# An antibody Fv against a SpoVT-AbrB domain protein

The surface this binder covers belongs to a SpoVT-AbrB domain-containing protein from Erythrobacteraceae. It is made of strands and neighbouring loops, with small and hydrophobic side chains lying among charged ones. Every structure and binding outcome here is computed, and none is measured.

Target: MANHTITASSITVHGRGSLILPFKLRLENGDQIDISARPIFFEVDGVPIREQLLPDPADPLGLILTLERTQIITLGTAPCAFVFVDERRSQEDIYEVLWAGTINRSGYVGTPDEVAG

Starting Fv: VH: EVQLQESGPSLVKPSQTLSLTCSVTGDSITNIISSWIRKFPGNKLEYMGYILYEDFTYYHPSLKSRISITRDTSKNQHYLQLSSVTTEDTATYYCANNFNRYWGEGTLVTVSA VL: DIVLTQSPATLSVTPGDSVSLSCRASQSLGFNLHWYQQKSHESPRLLIKYADIRQSGIPSRFSGSGSGTDFTLSINSVETEDFGMYFCQQSFKAPRTFGGGTKLEIK

Structure prediction before any mutation:
């Protein structure tokens, strides 16, 4: 039972527990780009979520996004826009949006949703 | 360098549809939030709405019945249409990207008979 | 809609003065409050995001503080290039709203 679902354009969180997402970037040919030292942030419109991605101990070329329970509970069932942004200064005052989409918490029918945190 | 530029008519008659284009250079609009903001006489700013994908748009509730924001990623442009305009829609219109990090120069649109 | 109230409406100062601009929200925003500068005949420029994160290229004399409902933009030692309008904007809850602005002008 996955605690989240990801598509090309969306993240759906199931329940109220923390969310841990490996983040990788690849060239068209499939080669992984080393982003481990890049200052990549996850930001959500309409809720108080802004998190820097941290090194992934399982992937020396990648990063991990961690959202804590207290952040996850700020999400509702209606989708909010998110961005992953590289705030690296390749030019003055320019940053690069790597991926954008929508994030929401899934609706729940049946037993009450109790976060196992 | 990311640059945005608004284009369209500077004068529109009441009851017509206002149509504006935002042309973007220096970055692709495919994976970003593209938005429209307007500034009324008297320095009041209003966030009109945005488009993320063709099937995901957000509109200010007061404009919802008359606004459309669309995009053409092959031309790297996004568009504003505001129908049934009145003199109260007279404002400087700005396009913006990436949570309002990059702004166009703005274009004054006057609605008068 | 979340109402942002900026005060004062106009602030007249001499270059070299230090000033504080206030933005008060009708409900808590956490830290989801942003500050923009707009000089005459220019587009708005993002100065501070998330209450206190100064954007790249913004002089260190600008700083932001506050959380919840009370937010402050501070300018230490105003320079002549700083005169213009300052707006706060919230992204905590739709619709995104702006404050009415504070005009910073030369005394």
């Amino acid at each position: 039972m996955a605690n989240h679902t990801i598509t090309a354009s969306s993240i759906t969180v199931h329940g109220r527990g923390s969310l841990i997402l490996p983040f990788k970037l690849r060239l068209e040919n499939g080669d992984q780009i080393d982003i481990s030292a890049r200052p990549i942030f996850f930001e959500v419109d309409g809720v108080p979520i802004r998190e820097q991605l941290l090194p992934d101990p399982a992937d020396p070329l990648g990063l991990i996004l961690t959202l804590e329970r207290t952040q996850i509970i700020t999400l509702g069932t209606a989708p909010c826009a998110f961005v992953f942004v590289d705030e690296r200064r390749s030019q003055e005052d320019i940053y690069e949006v790597l991926w954008a989409g929508t994030i929401n918490r899934s609706g729940y029918v049946g037993t009450p949703d109790e976060v196992a945190g | 360098e990311v640059q945005l530029q608004e284009s369209g008519p500077s004068l529109v008659k009441p009851s017509q549809t206002l149509s504006l284009t935002c042309s973007v250079t220096g970055d692709s609009i495919t994976n970003i939030i593209s938005s429209w903001i307007r500034k009324f006489p008297g320095n009041k700013l209003e966030y009109m709405g945005y488009i993320l994908y063709e099937d995901f748009t957000y509109y200010h509730p007061s404009l919802k019945s008359r606004i459309s924001i669309t995009r053409d990623t092959s031309k790297n442009q996004h568009y504003l249409q505001l129908s049934s305009v009145t003199t109260e829609d007279t404002a400087t219109y700005y396009c913006a990207n990436n949570f309002n990090r990059y702004w166009g120069e703005g274009t004054l649109v006057t609605v008068s008979a | 809609d979340i109402v942002l109230t900026q005060s004062p409406a106009t602030l007249s100062v001499t270059p070299g003065d230090s000033v504080s601009l206030s933005c008060r929200a009708s409900q808590s925003l956490g830290f989801n409050l942003h500050w923009y500068q707009q000089k005459s005949h220019e587009s708005p420029r993002l100065l501070i995001k998330y209450a206190d994160i100064r954007q790249s290229g913004i002089p260190s004399r600008f700083s932001g503080s506050g959380s919840g409902t009370d937010f402050t933009l501070s300018i230490n030692s105003v320079e002549t290039e700083d005169f213009g309008m300052y707006f706060c904007q919230q992204s905590f809850k739709a619709p995104r709203t702006f404050g009415g602005g504070t005009k910073l002008e030369i005394k």

Binder residues are labelled VH or VL and numbered sequentially along each chain, rather than by an antibody scheme. Each mutant is compared with the template, the best design so far. The first template is the starting Fv, which has no reliable modelled position on the target.

## CDR-H2 and other binding loops

Should VH Phe56 to Glu be a priority when choosing binders to make?

Prediction: No, expected binding falls. An aromatic ring in CDR-H2 becomes a negative charge. Neither design docks convincingly, so contacts cannot explain the drop.

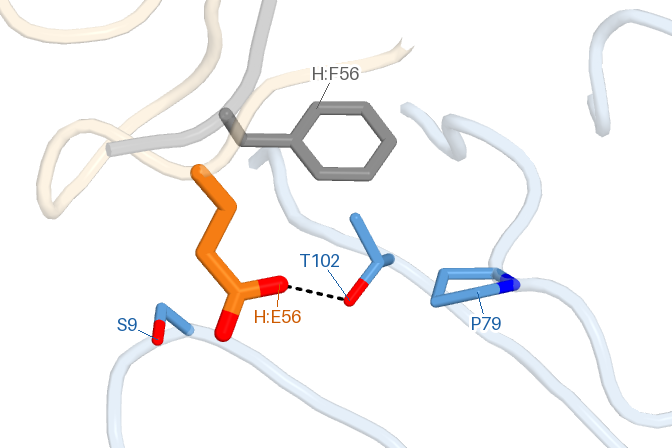
VH Phe56 to Glu with target Ser9, Pro79 and Thr102, the old side chain in gray, the new in orange and target residues in blue. Only one of the repeated predictions is pictured each time, with dashes for its possible hydrogen bonds; the description keeps to bonds found in a majority of the models.

How would VH Leu52 to Met with VL Ser56 to Leu change the interaction?

Prediction: It would weaken it. CDR-H2 gets a more flexible side chain, and CDR-L2 trades a hydroxyl for hydrocarbon. The pose stays uncertain, and neither substitution can be singled out.

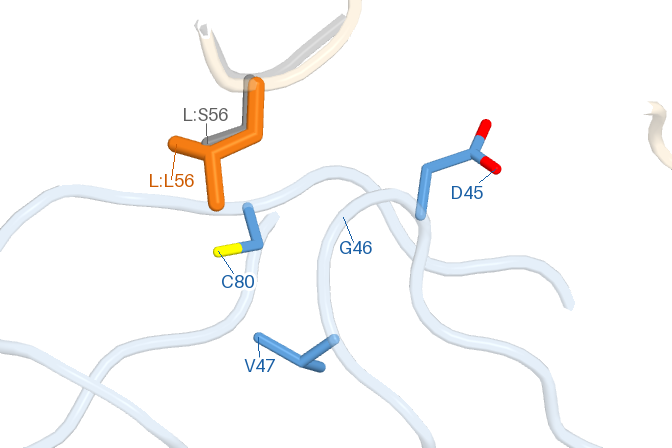
VL Ser56 to Leu with target Asp45, Gly46, Val47 and Cys80, the old binder overlaid on the new pose.

Will the target be bound less tightly after VH Ile32 to Leu with VL Tyr50 to Leu?

Prediction: Yes, less tightly. The first substitution shifts a branch point in CDR-H1, and the second removes an aromatic ring from CDR-L2. No dependable contacts show which matters.

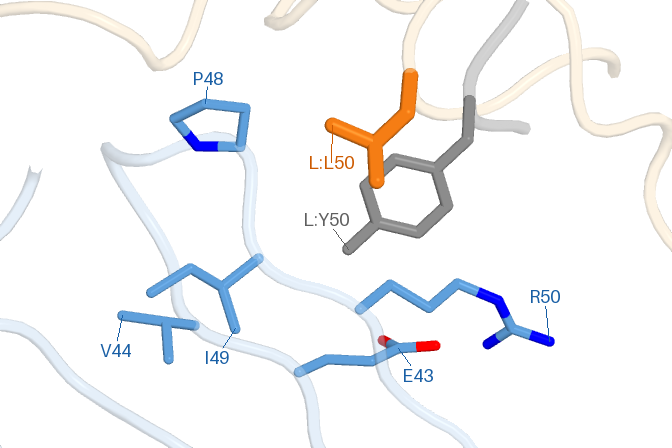
VL Tyr50 to Leu with target Glu43, Val44, Pro48, Ile49 and Arg50.

Does VH Leu52 to Asn deserve priority?

Prediction: No, modelled binding falls. Asn is close to Leu in size but polar. Losing hydrophobic character may be the cost, though there is no settled pose to confirm it.

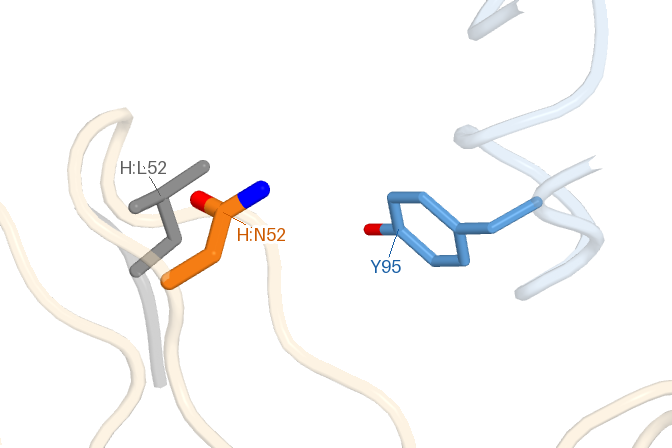
VH Leu52 to Asn with target Tyr95, the old binder overlaid on the new pose.

What would VH Leu52 to Gln with VL Phe92 to Pro do to the interaction?

Prediction: It would weaken it. CDR-H2 again receives an amide, while CDR-L3 gets a residue that restricts the backbone. Docking remains unresolved, and either could be responsible.

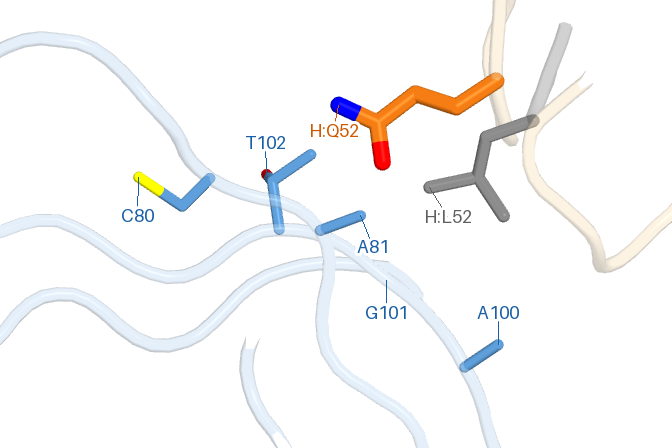
VH Leu52 to Gln with target Cys80, Ala81, Ala100, Gly101 and Thr102.

## CDR-L3, CDR-H3 and the second loops

Will the target be held less tightly after VL Ser91 to Pro?

Prediction: Yes, less tightly. Proline removes both a hydroxyl and a backbone hydrogen-bond donor from CDR-L3. This could disturb the loop, but the model offers no trustworthy contacts.

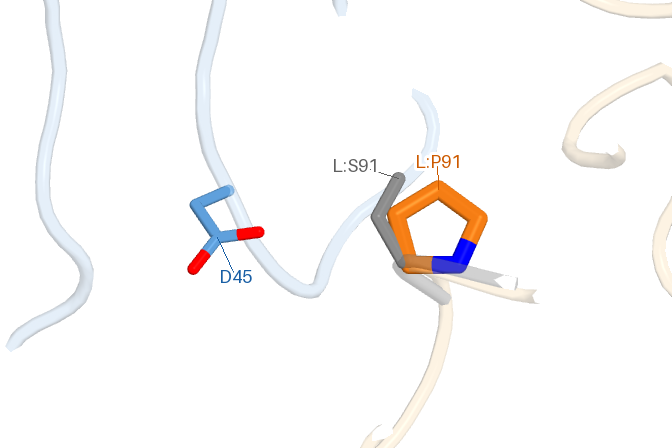
VL Ser91 to Pro with target Asp45.

Should VH Phe99 to Ser with VL Ser56 to Gln be prioritized?

Prediction: No, expected binding falls. CDR-H3 loses a large hydrophobic ring, and CDR-L2 gains a longer polar side chain. With the binder still unplaced, the cause is unclear.

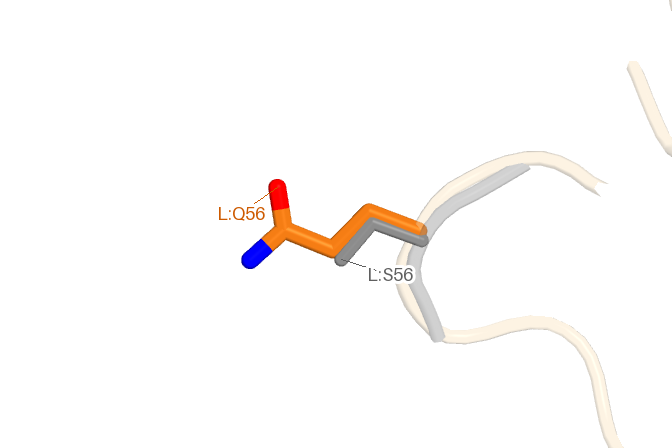
VL Ser56 to Gln, the old binder overlaid on the new pose, with no target residue near enough to draw.

How would VH Asn98 to Asp change the interaction?

Prediction: It would weaken it. The CDR-H3 side chain keeps its shape but gains a charge and loses a hydrogen-bond donor. No reliable interface links either change to the result.

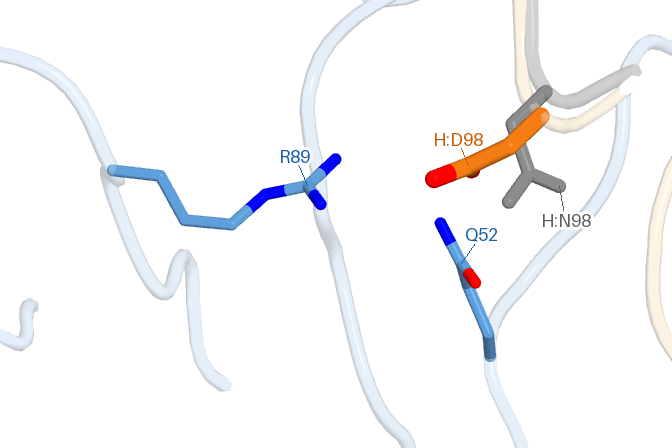
VH Asn98 to Asp with target Gln52 and Arg89, the old binder overlaid on the new pose.

Will binding be looser after VH Phe56 to Val with VH Asn98 to Arg?

Prediction: Yes, looser. CDR-H2 loses bulk and CDR-H3 gains a long, positive side chain. Both positions have now fared worse in two mutants, without contacts to say why.

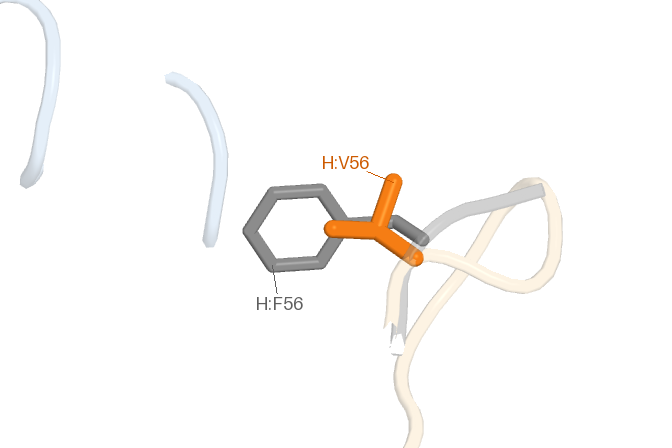
VH Phe56 to Val, the old binder overlaid on the new pose, with no target residue near enough to draw.

## CDR-H1 and CDR-L1

Should VH Ile29 to Leu with VL Gly30 to Asp be prioritized?

Prediction: Yes, modelled binding rises sharply. The Fv now takes a well-defined position, with VH Leu29 against target Glu96 and VL Asp30 against target Pro48. Leu branches farther from the backbone than Ile and may fit better beside the glutamate's carbon chain. Asp supplies a side chain where Gly had none and may steady its loop. Their contributions cannot be separated. Both carry forward in the new template.

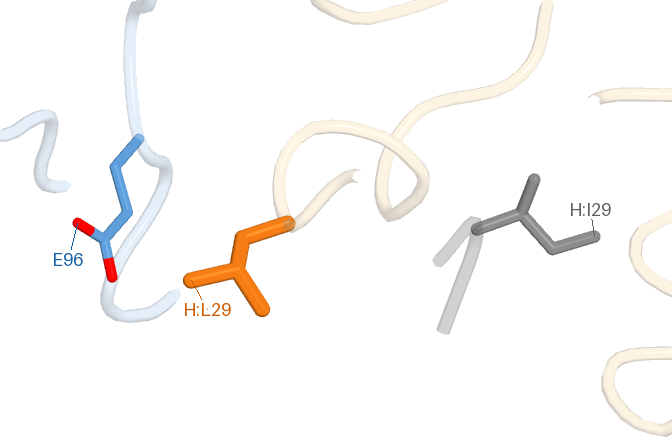
VH Ile29 to Leu with target Glu96, the old binder overlaid on the new pose.

## Around target Asp45 and Tyr95

How would VL Arg96 to Lys change the interaction?

Prediction: It likely wouldn't change it. In CDR-L3, Arg96 rests against target Asp45 and forms a salt bridge with it. Lys loses the packing but keeps the bridge, suggesting that charge matters more here than shape. The template keeps Arg.

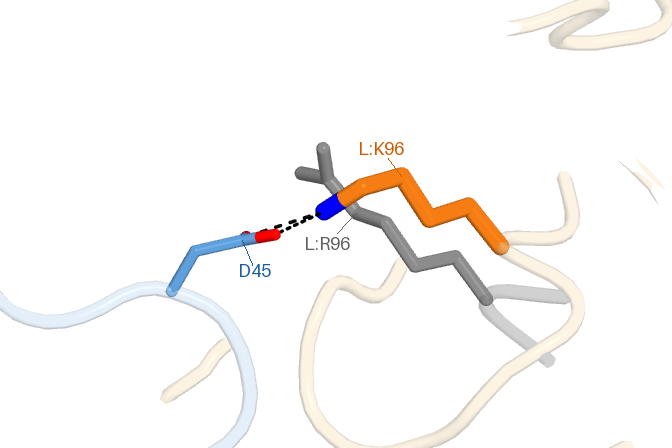
VL Arg96 to Lys with target Asp45.

Will the target be bound less tightly after VH Arg101 to Thr with VL Arg96 to Trp?

Prediction: Yes, far less tightly. In the template, VH Arg101 of CDR-H3 forms a salt bridge with target Asp93 and lies against target Tyr95, while VL Arg96 pairs with target Asp45. The mutant has neither charge and no longer docks reliably. Losing both bridges is a plausible cause, although the bulk of Trp could also interfere. Neither substitution is kept.

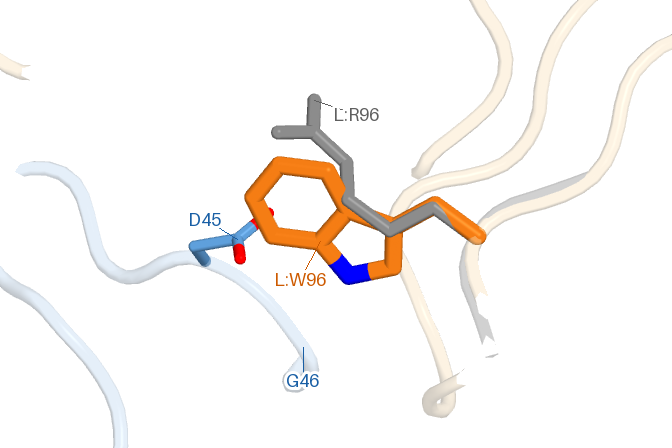
VL Arg96 to Trp with target Asp45 and Gly46, the mutant overlaid on the earlier design's pose.

Does VL Gln55 to Met with VL Arg96 to Lys deserve priority?

Prediction: Yes, expected binding rises. In CDR-L2, Gln55 only grazes target Tyr95, whereas Met packs against it, as suits a flexible, nonpolar side chain beside an aromatic ring. VL Lys96 again preserves the bridge to target Asp45. Since Lys alone made little difference, Met is the likelier source of the gain. Both enter the template.

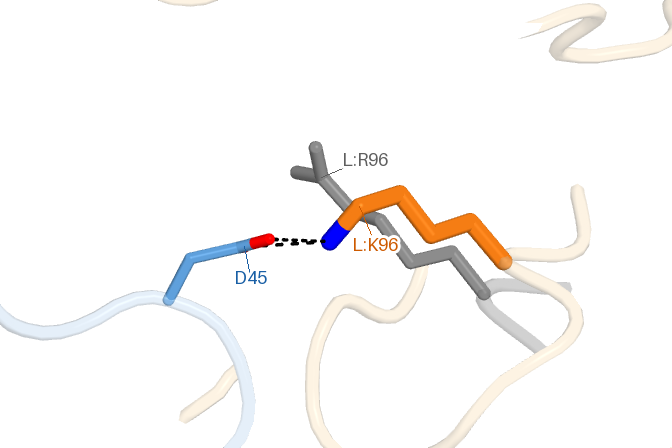
VL Arg96 to Lys with target Asp45.

## The nonpolar patches facing CDR-L3 and CDR-H2

What would VL Phe92 to Leu do to the interaction?

Prediction: It would strengthen it. Phe92 merely brushes target Gly46 and Pro48, while Leu settles against target Val47. Elsewhere, VH Tyr50 gains packing with target Asp45. The smaller, branched side chain may fit this loop better than a flat ring, letting the Fv sit closer. Leu92 joins the template.

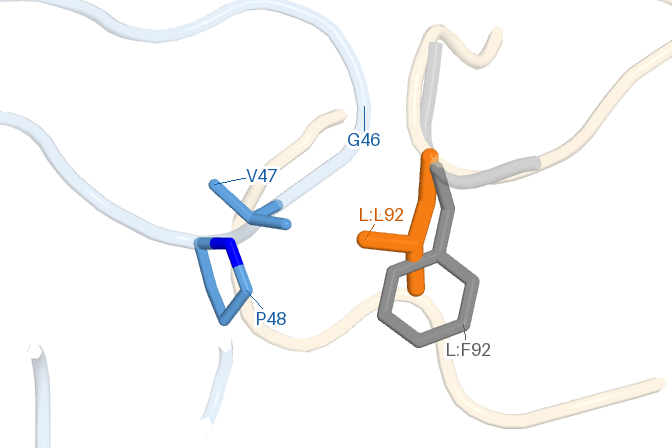
VL Phe92 to Leu with target Gly46, Val47 and Pro48.

Will the target be bound less tightly after VH Leu52 to Ile?

Prediction: No, about equally tightly. Both side chains cover target Ala81, Ala100 and Gly101, and an added contact between VH Ile33 and target Ala100 brings no clear benefit. This patch of small residues seems to accept either branched hydrocarbon. The template keeps Leu.

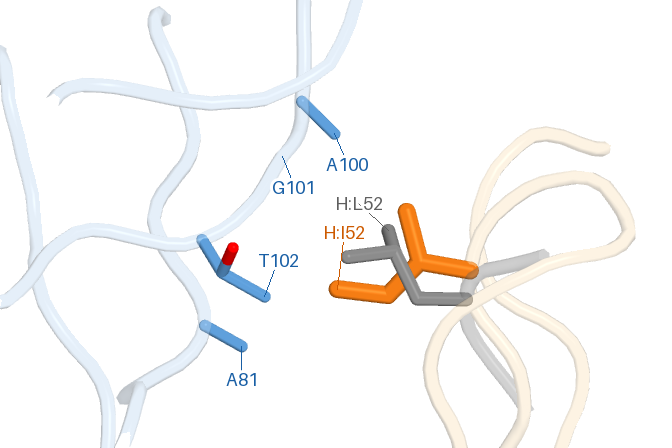
VH Leu52 to Ile with target Ala81, Ala100, Gly101 and Thr102.

## The whole interface

The best design carries VH Ile29 to Leu, VL Gly30 to Asp, VL Gln55 to Met, VL Phe92 to Leu and VL Arg96 to Lys. It has a confidently modelled interface and is predicted to bind far better than the starting Fv.

Final Fv: VH: EVQLQESGPSLVKPSQTLSLTCSVTGDSLTNIISSWIRKFPGNKLEYMGYILYEDFTYYHPSLKSRISITRDTSKNQHYLQLSSVTTEDTATYYCANNFNRYWGEGTLVTVSA VL: DIVLTQSPATLSVTPGDSVSLSCRASQSLDFNLHWYQQKSHESPRLLIKYADIRMSGIPSRFSGSGSGTDFTLSINSVETEDFGMYFCQQSLKAPKTFGGGTKLEIK

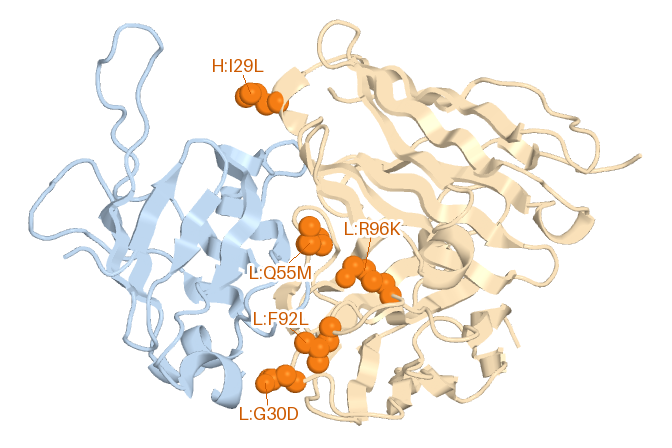
The final complex, with the target in pale blue, the binder in pale orange and side chains that differ from the start as orange spheres.

Around target Asp45, the predictions favor a positive partner, Lys or Arg, at VL 96. VH Tyr50 hydrogen-bonds to the same aspartate, and VH Phe99 packs against it. The rest of that target loop takes backbone hydrogen bonds from VL Ser91 at Gly46 and VL Asn32 at Val47, with VL Leu92 against Val47 and VL Asp30 and Phe31 against Pro48. Nearby, VL Lys49 forms salt bridges with target Glu43 and Glu87, despite lying close to the like charge of target Arg50.

Along the target's strands, the predictions favor mostly nonpolar cover: VL Met55 and the long VH Arg101 on Tyr95, VH Leu29 on Glu96, and Leu or Ile at VH 52 over Ala81, Ala100 and Gly101. Aromatic rings add to it, with VH Phe56 on target Pro79 and Thr102 and VL Tyr50 on target Glu43 and Arg50.

The predictions argue most strongly against removing the positive charges at VH 101 and VL 96 together. On weaker evidence, from mutants that never docked reliably, they also disfavor Asn at VH 52, acidic residues at VH 56 or VH 98, and Pro at VL 91.